The target is a leucine rich repeat variant protein from Enterobacterales.

Target sequence: MIHTIEEFVRLRNSNIPAEYMRAGVDEAPLLIWKELIEKKPDMRVWVARNKTIPKEIIVALSKDDNPIVRDAIAAKYPLDMDIYLSLSKDPDEGIRARLTYNKGLPISILKEMSESDPSDFVKSQAIDRYQQRIT

Starting antibody Fv, with each chain numbered sequentially: VH: EVQLVQSGAEVKKPGESLKISCKGSGYAFSSFAIGWVRQMPGKGLEWMGYIKIKKGETRYSEKFKVQVTISADKSISTAYLQWSSLKASDTAMYYCARIHGFYGSPRLLAVWGQGTLVTVSS VL: DIVMTQTPLSLSVTPGQPASISCRSSQSVEDRYGNNLLHWYLQKPGQSPQLLIYEASDRYSGVPDRFSGSGSGTDFTLKISRVEAEDVGVYYCMQSIQSVGTFGQGTKVEIK

Predicted starting complex, target first:
């Protein structure tokens, strides 16, 4: 378990595989995640990639101004319906394209993206992913 | 349904020119890049290069950049791989693949054509 | 060019047993955002290649969960928890951190 924000930063920045892997899989108290998000903006993407972060943190990071952080959330599954809906309408087409690969994306949202996404690239990729899901 | 359909097998002699095709259907052809992959008999896969269809921009691996030309005709949803003068060493299976991506630009060869066998012999 | 080295080059597996394939790159395939641009393909006998795993660990649609990928930076592993007859073929890792990527040499998986 990670107990301080300095410990998380050290683990993530380590050149030792066992240590930087811990940043991706170790739990931490909710307060530590909140502190990281507030005080260490450079660490937000690595917080988002951690497999144990609680729902409150996922929700907060899904709305982050940095598209790299939102993309890391778009790769997680399962997500709540509200987060899937928000990401499916994200202004960044790269995030919407990632979402079409998300295994937890509700098939109804994937279908809607395949029919009406404003990007021809995202729409076409969603068509392929939808057809694979209904087979 | 998304498909990439390649032109048929070719038997050629050294020194001849050749242009093989890859036709995309079931999607917005101009919105994707198309890559070409070589597989020599009994050997592994080699990514030759790709073309971004919308603007016609090409990228080649260093090994292939003077040996082949990659092009496309978006009016008929078709990409091409072309040799001006074939060599026996060009004998191989050639695949086209549609390149998928998202944030971070992973360039995934996700949808593949059936392959075109090119045989170059005296 | 980034050289992708697979081990073993050939693997004979009893049906139902696990299999493991390693892929090592000559330099890191992790991008500046933390994405490992390392992908796994399967070419079944007589077929075109098919995507199995993208970005080191994410299964492509329709790929059974007996396939899993792991690793980061330069060292990656593909595992099949229980090999089935339909899993025979040649497995390739491929990096895409360069604009035109490179494949490993391939690992032939057979049933014994």
């Amino acid at each position: 378990m990670i107990h301080t924000i300095e410990e998380f930063v050290r683990l993530r920045n380590s050149n030792i595989p066992a240590e930087y892997m811990r940043a991706g899989v170790d739990e931490a108290p909710l307060l530590i995640w909140k502190e990281l998000i507030e005080k260490k903006p450079d660490m937000r993407v690595w917080v988002a990639r951690n497999k144990t972060i609680p729902k409150e943190i996922i929700v907060a990071l899904s709305k982050d101004d940095n598209p790299i952080v939102r993309d890391a959330i778009a790769a997680k599954y399962p997500l709540d319906m509200d987060i899937y809906l928000s990401l499916s309408k994200d202004p960044d087409e790269g995030i919407r394209a990632r979402l079409t690969y998300n295994k937890g994306l509700p098939i109804s949202i994937l279908k809607e993206m395949s029919e009406s996404d404003p990007s021809d690239f995202v729409k076409s990729q969603a068509i392929d992913r939808y057809q694979q899901r209904i087979t | 349904e998304v498909q990439l359909v390649q032109s048929g097998a070719e038997v050629k002699k050294p020194g001849e020119s050749l242009k093989i095709s890859c036709k995309g259907s079931g999607y917005a052809f101009s919105s994707f890049a198309i890559g070409w992959v070589r597989q020599m008999p009994g050997k592994g896969l080699e990514w030759m290069g790709y073309i971004k269809i919308k603007k016609g921009e090409t990228r080649y691996s260093e090994k292939f950049k003077v040996q082949v030309t990659i092009s496309a005709d978006k009016s008929i949803s078709t990409a091409y791989l072309q040799w001006s003068s074939l060599k026996a060493s060009d004998t191989a299976m050639y695949y086209c693949a549609r390149i998928h991506g998202f944030y971070g630009s992973p360039r995934l060869l996700a949808v593949w054509g059936q392959g075109t066998l090119v045989t170059v012999s005296s | 060019d980034i050289v992708m080295t697979q081990t073993p080059l050939s693997l004979s597996v009893t049906p139902g047993q696990p299999a493991s394939i390693s892929c090592r790159s000559s330099q890191s395939v992790e991008d500046r955002y933390g994405n490992n641009l390392l992908h796994w393909y399967l070419q079944k006998p007589g077929q075109s290649p098919q995507l199995l795993i993208y970005e080191a660990s994410d299964r492509y649609s329709g790929v059974p969960d007996r396939f899993s990928g792991s690793g980061s930076g330069t060292d990656f592993t593909l595992k099949i928890s229980r090999v089935e007859a339909e899993d025979v073929g040649v497995y390739y890792c491929m990096q895409s951190i360069q604009s035109v990527g490179t494949f490993g040499q391939g690992t032939k998986v057979e049933i014994k």

All structures and binding outcomes here are computed predictions, not measurements.

## Heavy-chain F102R

Heavy-chain F102, in CDR-H3, rests against target A97, R98 and Y101. If arginine takes its place, predicted binding falls far below that of the starting design, which remains the incumbent. The variant has no reliably modelled pose. Losing the aromatic ring and bringing a positive charge near target R98 are both plausible costs.

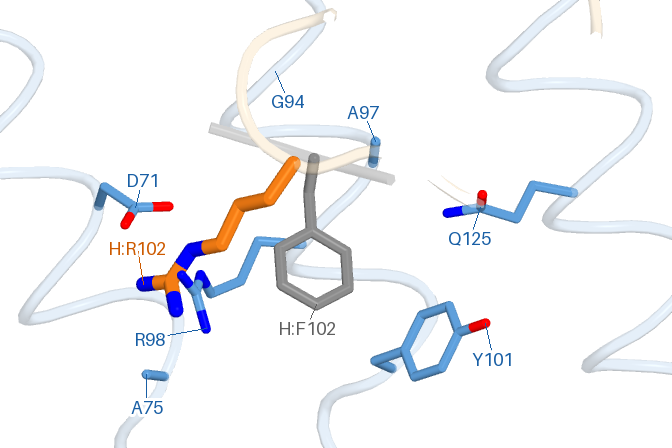
Heavy-chain F102R laid onto the earlier design's pose, with the old side chain gray, the new one orange, and target residues including A97, R98 and Y101 blue. Here and below, any dashes link polar atoms that lie close in one sampled model; the text goes by what most predictions agree on, which may be fewer bonds.

## Heavy-chain G101M

Next door, heavy-chain G101 hydrogen-bonds through its backbone to target Q125. G101M is worth a look because it impairs predicted binding. The modelled complex is too uncertain for its contacts to explain why.

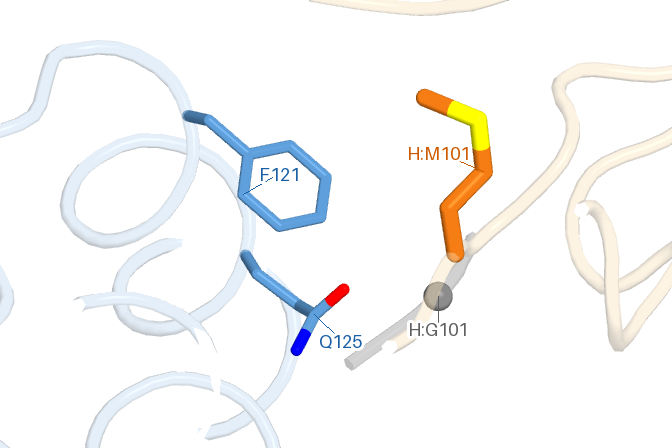
Heavy-chain G101M beside target F121 and Q125.

## Heavy-chain F102I

Isoleucine keeps heavy-chain position 102 hydrophobic but removes the ring that meets target A97, R98 and Y101. Against the incumbent, F102I is predicted to be weaker. No dependable pose emerges, but the result suggests that hydrophobicity alone is not enough and that phenylalanine's flat shape matters.

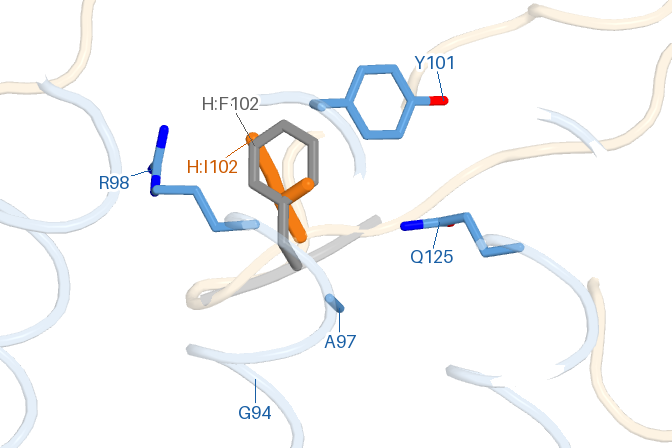
Heavy-chain F102I near target A97, R98 and Y101.

## Heavy-chain Y103V

Heavy-chain Y103, also in CDR-H3, touches target P67, I68, D71, D92 and G94, and its backbone hydrogen-bonds to target G94 and R98. If Y103V is introduced, predicted binding stays about the same, and the incumbent stands. Valine keeps only the packing against target D71 and G94, so tyrosine's wider reach seems to add little.

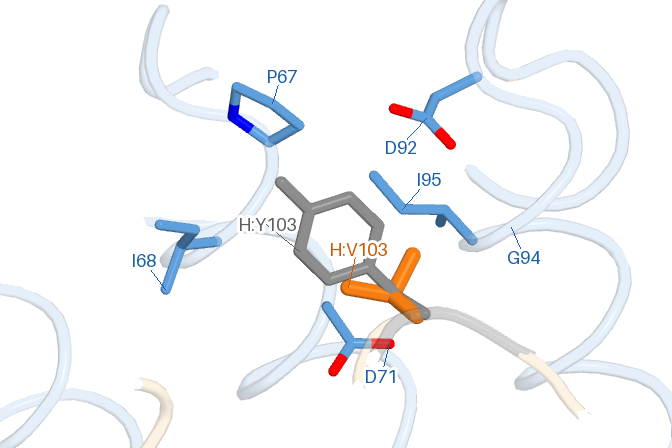
Heavy-chain Y103V among target P67, I68, D71, D92 and G94.

## Heavy-chain Y103L

This variant replaces the same broadly packed tyrosine with leucine. Y103L is of interest because it hardly moves predicted binding, and it is not carried forward. Leucine touches target D71 and G94 and retains both backbone hydrogen bonds. This position apparently does not need a ring.

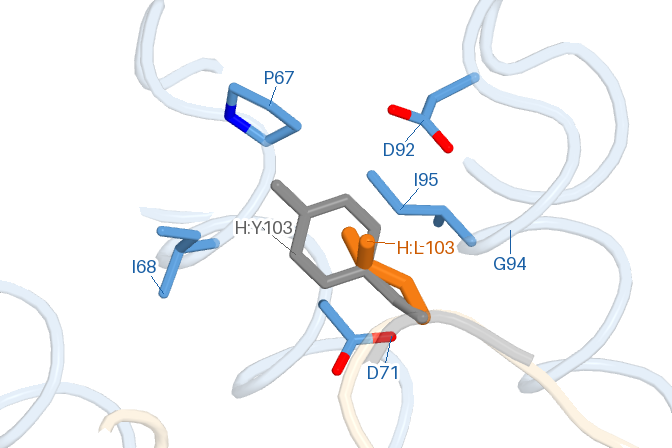
Heavy-chain Y103L with target D71, G94 and their neighbours.

## Light-chain Y54W

Light-chain Y54, a framework residue, lies against target Y101 and hydrogen-bonds to its backbone. Compared with the incumbent, Y54W gives weaker predicted binding. Its placement on the target is uncertain, but tryptophan is bulkier and lacks the hydroxyl, so it may be unable to pack and bond as tyrosine does.

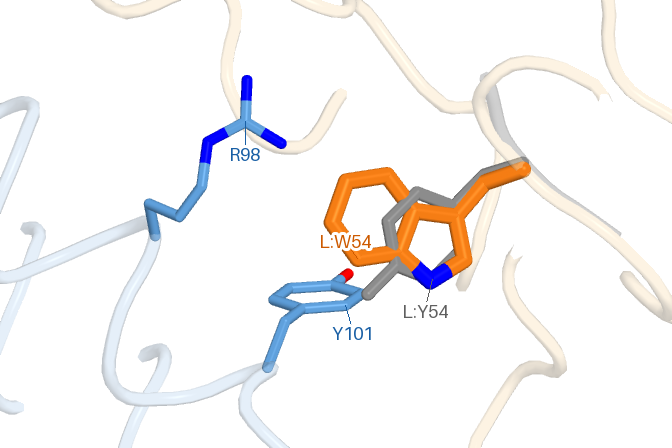
Light-chain Y54W laid onto the earlier design's pose, with target R98 and Y101.

## Heavy-chain G101F

Here phenylalanine replaces heavy-chain G101, whose backbone bonds to target Q125. With G101F in place, the predicted verdict is impairment. As with methionine, no trustworthy pose results. Large hydrophobic side chains may suit this spot poorly.

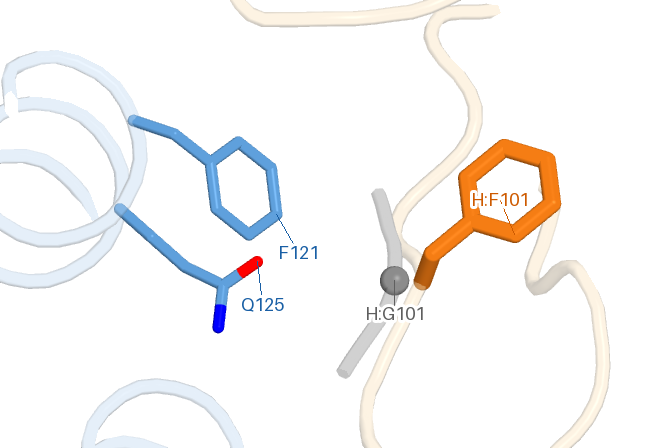
Heavy-chain G101F beside target F121 and Q125.

## Light-chain N35Y

Light-chain N35, in CDR-L1, hydrogen-bonds to target R49. N35Y deserves a look because it improves predicted binding, making this variant the incumbent. Tyrosine packs against target R49 and R98 and hydrogen-bonds to target D71. Aromatic rings sit well against arginine side chains, and the longer reach probably engages surface that asparagine leaves unused.

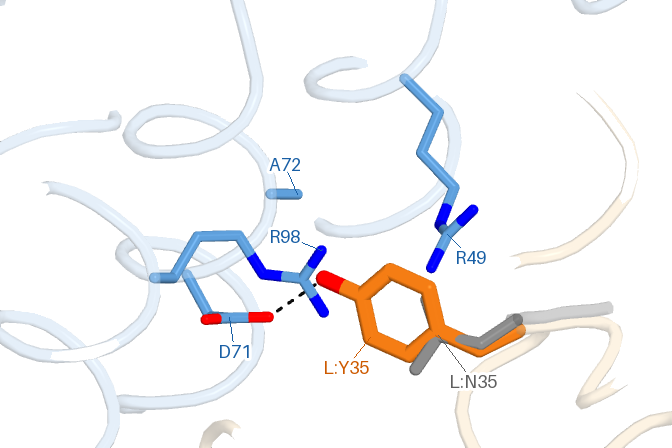
Light-chain N35Y among target R49, D71, A72 and R98.

## Light-chain E55V

Light-chain E55, in CDR-L2, forms a salt bridge with target R98. Set against the incumbent, E55V is predicted to be far weaker. Valine makes no lasting target contact, and heavy-chain H100 loses its packing against target Q125. Light-chain Y35 gains a hydrogen bond to target R98, but that is probably a poor replacement for a complementary charge.

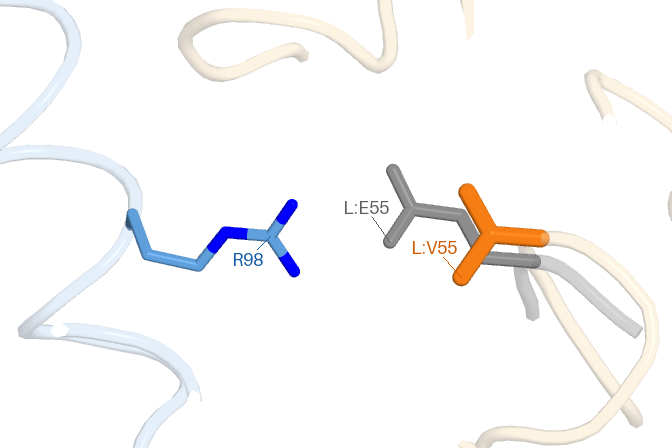
Light-chain E55V with target R98.

## Heavy-chain F32Y

Heavy-chain F32, in CDR-H1, nestles against target F121, S124 and Q125. If F32Y adds a hydroxyl, predicted binding declines. Tyrosine still packs against target F121 and S124 and makes hydrogen bonds to the F121 backbone and Q125, but neither it nor heavy-chain H100 now packs against Q125. The new bonds may not repay the disturbed packing and the cost of stripping water from the hydroxyl.

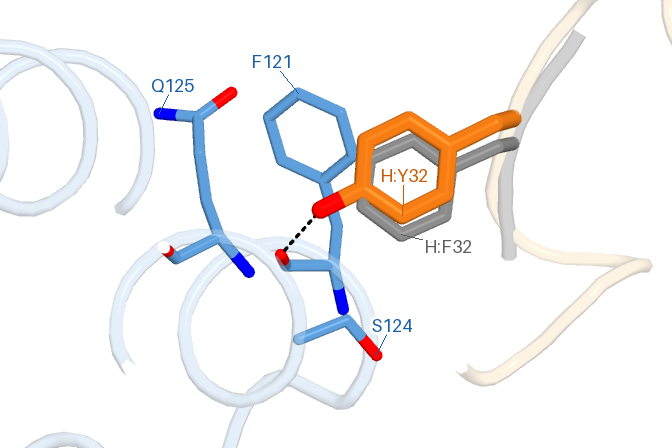
Heavy-chain F32Y beside target F121, S124 and Q125.

## Heavy-chain I99L

Heavy-chain I99, in CDR-H3, has no persistent contact with the target. I99L is notable because it impairs predicted binding. Leucine also stays clear of the target, while neighbouring heavy-chain H100 gains a contact with target D128. The contacts do not explain the loss, though a change in loop shape is possible.

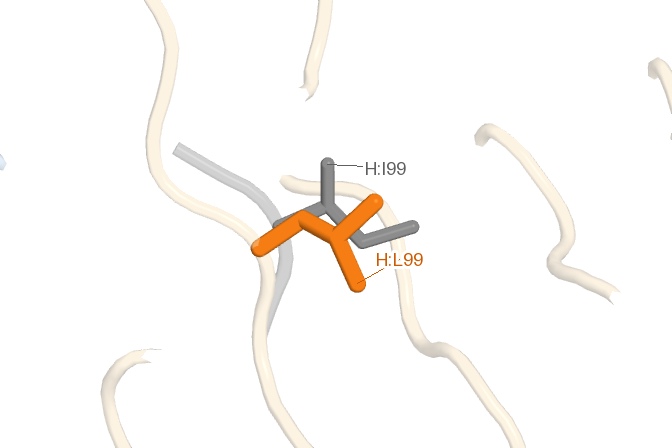
Heavy-chain I99L, with no target residue close enough to draw.

## Light-chain G34E

Light-chain G34, in CDR-L1, only grazes target W46 and R49. Relative to the incumbent, G34E is computed to bind more weakly. The glutamate forms a salt bridge with target R12, touches W46 and bonds through its backbone to R49. Heavy-chain H100 and light-chain Y60 also gain contacts with target D128. However, light-chain E30 loses its own bridge to target R12. One bridge may simply replace another, at the price of glycine's backbone freedom.

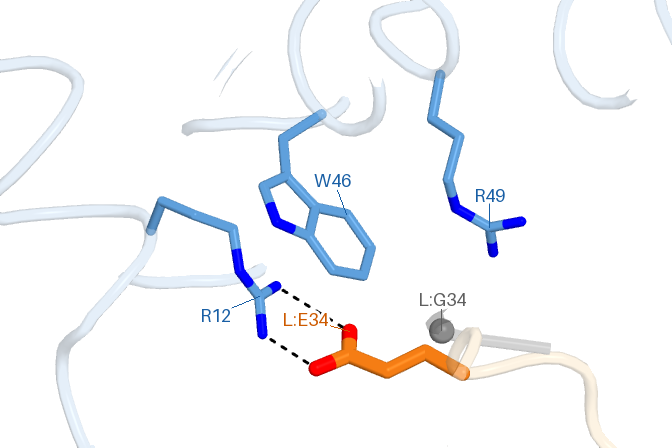
Light-chain G34E near target R12, W46 and R49.

## Light-chain Y35W/R59Q

Light-chain Y35 packs against target R49 and R98 and bonds to D71, while light-chain R59, in CDR-L2, sits near the like charge of target K103. If Y35W/R59Q is introduced, predicted binding improves, and both substitutions join the incumbent.

Tryptophan gives up the bond to target D71 but covers A72 and A75 as well as both arginines. Glutamine hydrogen-bonds to target K103. Elsewhere, heavy-chain H100 gains packing against target D128, light-chain Y60 gains bonds to target D128 and R129, and light-chain E30 loses its bridge to target R12. Broader packing and relief of repulsion are both plausible benefits, but their shares cannot be separated.

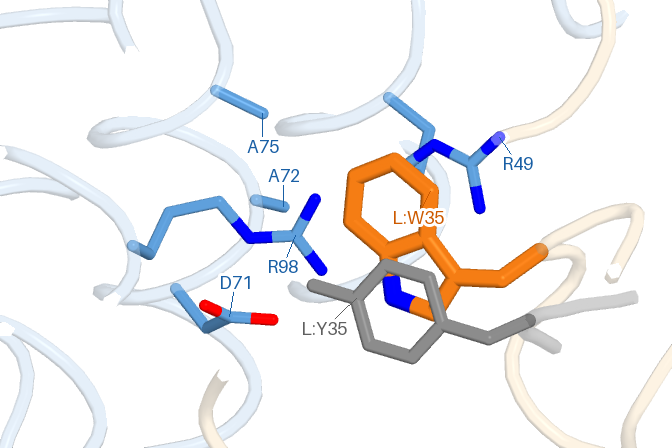
Light-chain Y35W among target R49, D71, A72, A75 and R98.

## Light-chain Y60D

Light-chain Y60, in CDR-L2, now lies against target Y101, R129 and Q132 and hydrogen-bonds to target D128, R129 and Q132. Y60D merits attention because it strengthens predicted binding, giving a new incumbent. Aspartate trades that whole network for a salt bridge with target R129. A well-placed charge appears to be worth more here than many neutral contacts.

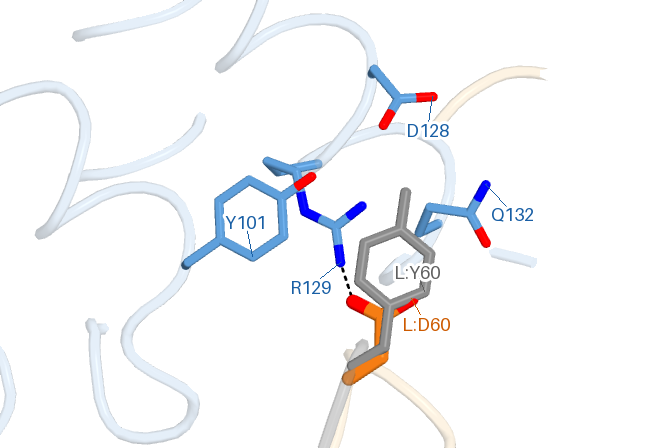
Light-chain Y60D with target Y101, D128, R129 and Q132.

## Heavy-chain H100D

Heavy-chain H100, in CDR-H3, hydrogen-bonds to target Y101 and touches Y101, Q125 and D128. Versus the incumbent, H100D is predicted to be stronger, and it is carried forward. Aspartate keeps the hydrogen bond and the packing against target Y101 and Q125. Yet it sits near the like charge of target D128, and heavy-chain S31 loses touch with target D120, so the contacts do not account for the gain.

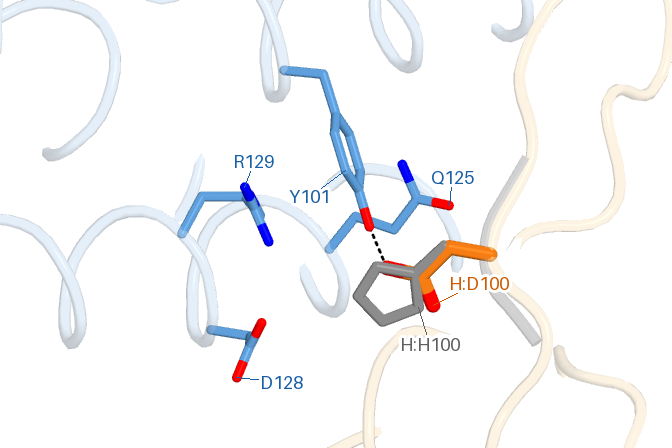
Heavy-chain H100D near target Y101, Q125, D128 and R129.

## Heavy-chain G101R

Heavy-chain G101 still makes its backbone hydrogen bond to target Q125. If arginine goes in, predicted binding is essentially unchanged, so glycine stays. Arginine preserves the bond and leans on target F121. Its polar tip may be easier to accommodate than methionine or phenylalanine, although those were tried in the starting design, which limits the comparison.

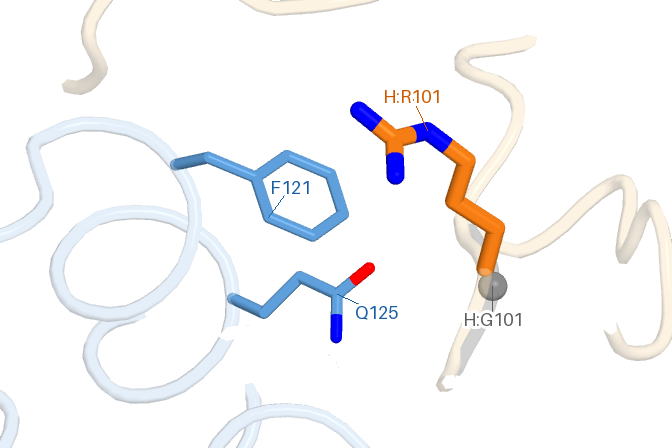
Heavy-chain G101R beside target F121 and Q125.

## Heavy-chain A28T

Heavy-chain A28, in CDR-H1, touches target D120 and bonds through its backbone to target S124. A28T and the incumbent are about equivalent in predicted binding, and alanine is retained. Threonine makes the same contacts, suggesting that its extra atoms have little to do.

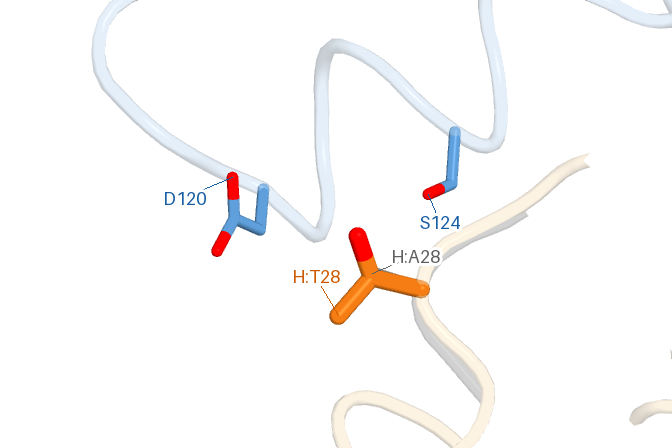
Heavy-chain A28T with target D120 and S124.

## The best design

The overall best carries heavy-chain H100D and light-chain N35W/R59Q/Y60D. It has a confidently modelled interface and is predicted to bind far better than the start.

Its sequence: VH: EVQLVQSGAEVKKPGESLKISCKGSGYAFSSFAIGWVRQMPGKGLEWMGYIKIKKGETRYSEKFKVQVTISADKSISTAYLQWSSLKASDTAMYYCARIDGFYGSPRLLAVWGQGTLVTVSS VL: DIVMTQTPLSLSVTPGQPASISCRSSQSVEDRYGWNLLHWYLQKPGQSPQLLIYEASDQDSGVPDRFSGSGSGTDFTLKISRVEAEDVGVYYCMQSIQSVGTFGQGTKVEIK

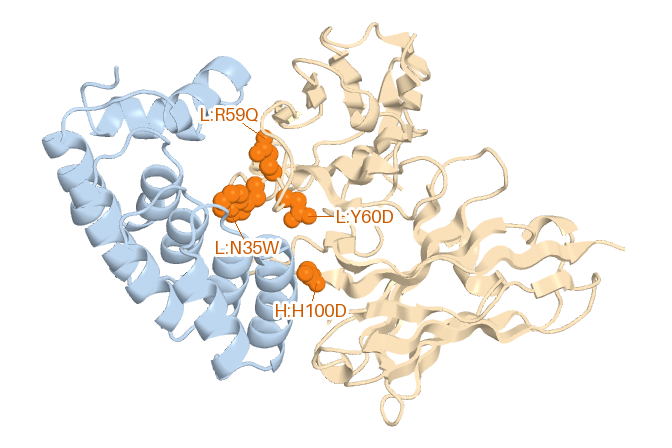
The whole final complex, with the target pale blue, the binder pale orange and side chains that differ from the start as orange spheres.

## What this target wants

The predictions favor a binder that complements the target's basic residues. That means glutamate at light-chain 55 for target R98 and aspartate at light-chain 60 for target R129. Near target K103, the best design has a neutral glutamine at light-chain 59, though this substitution was never tried alone.

They also favor specific aromatic side chains: phenylalanine at heavy-chain 102 against target A97, R98 and Y101, phenylalanine at heavy-chain 32 against target F121, S124 and Q125, and tyrosine at light-chain 54 against target Y101. Light-chain 35 benefits from a large ring spanning target R49 and R98. At heavy-chain 100, aspartate is preferred to histidine, with the bond to target Y101 intact.

There is room for valine or leucine at heavy-chain 103, threonine at heavy-chain 28 and arginine at heavy-chain 101. The predictions argue most strongly against arginine at heavy-chain 102 and against trading the light-chain 55 acid for valine. They also disfavor large hydrophobic residues at heavy-chain 101, glutamate at light-chain 34, and even mild-looking substitutions such as heavy-chain F32Y, I99L and F102I or light-chain Y54W.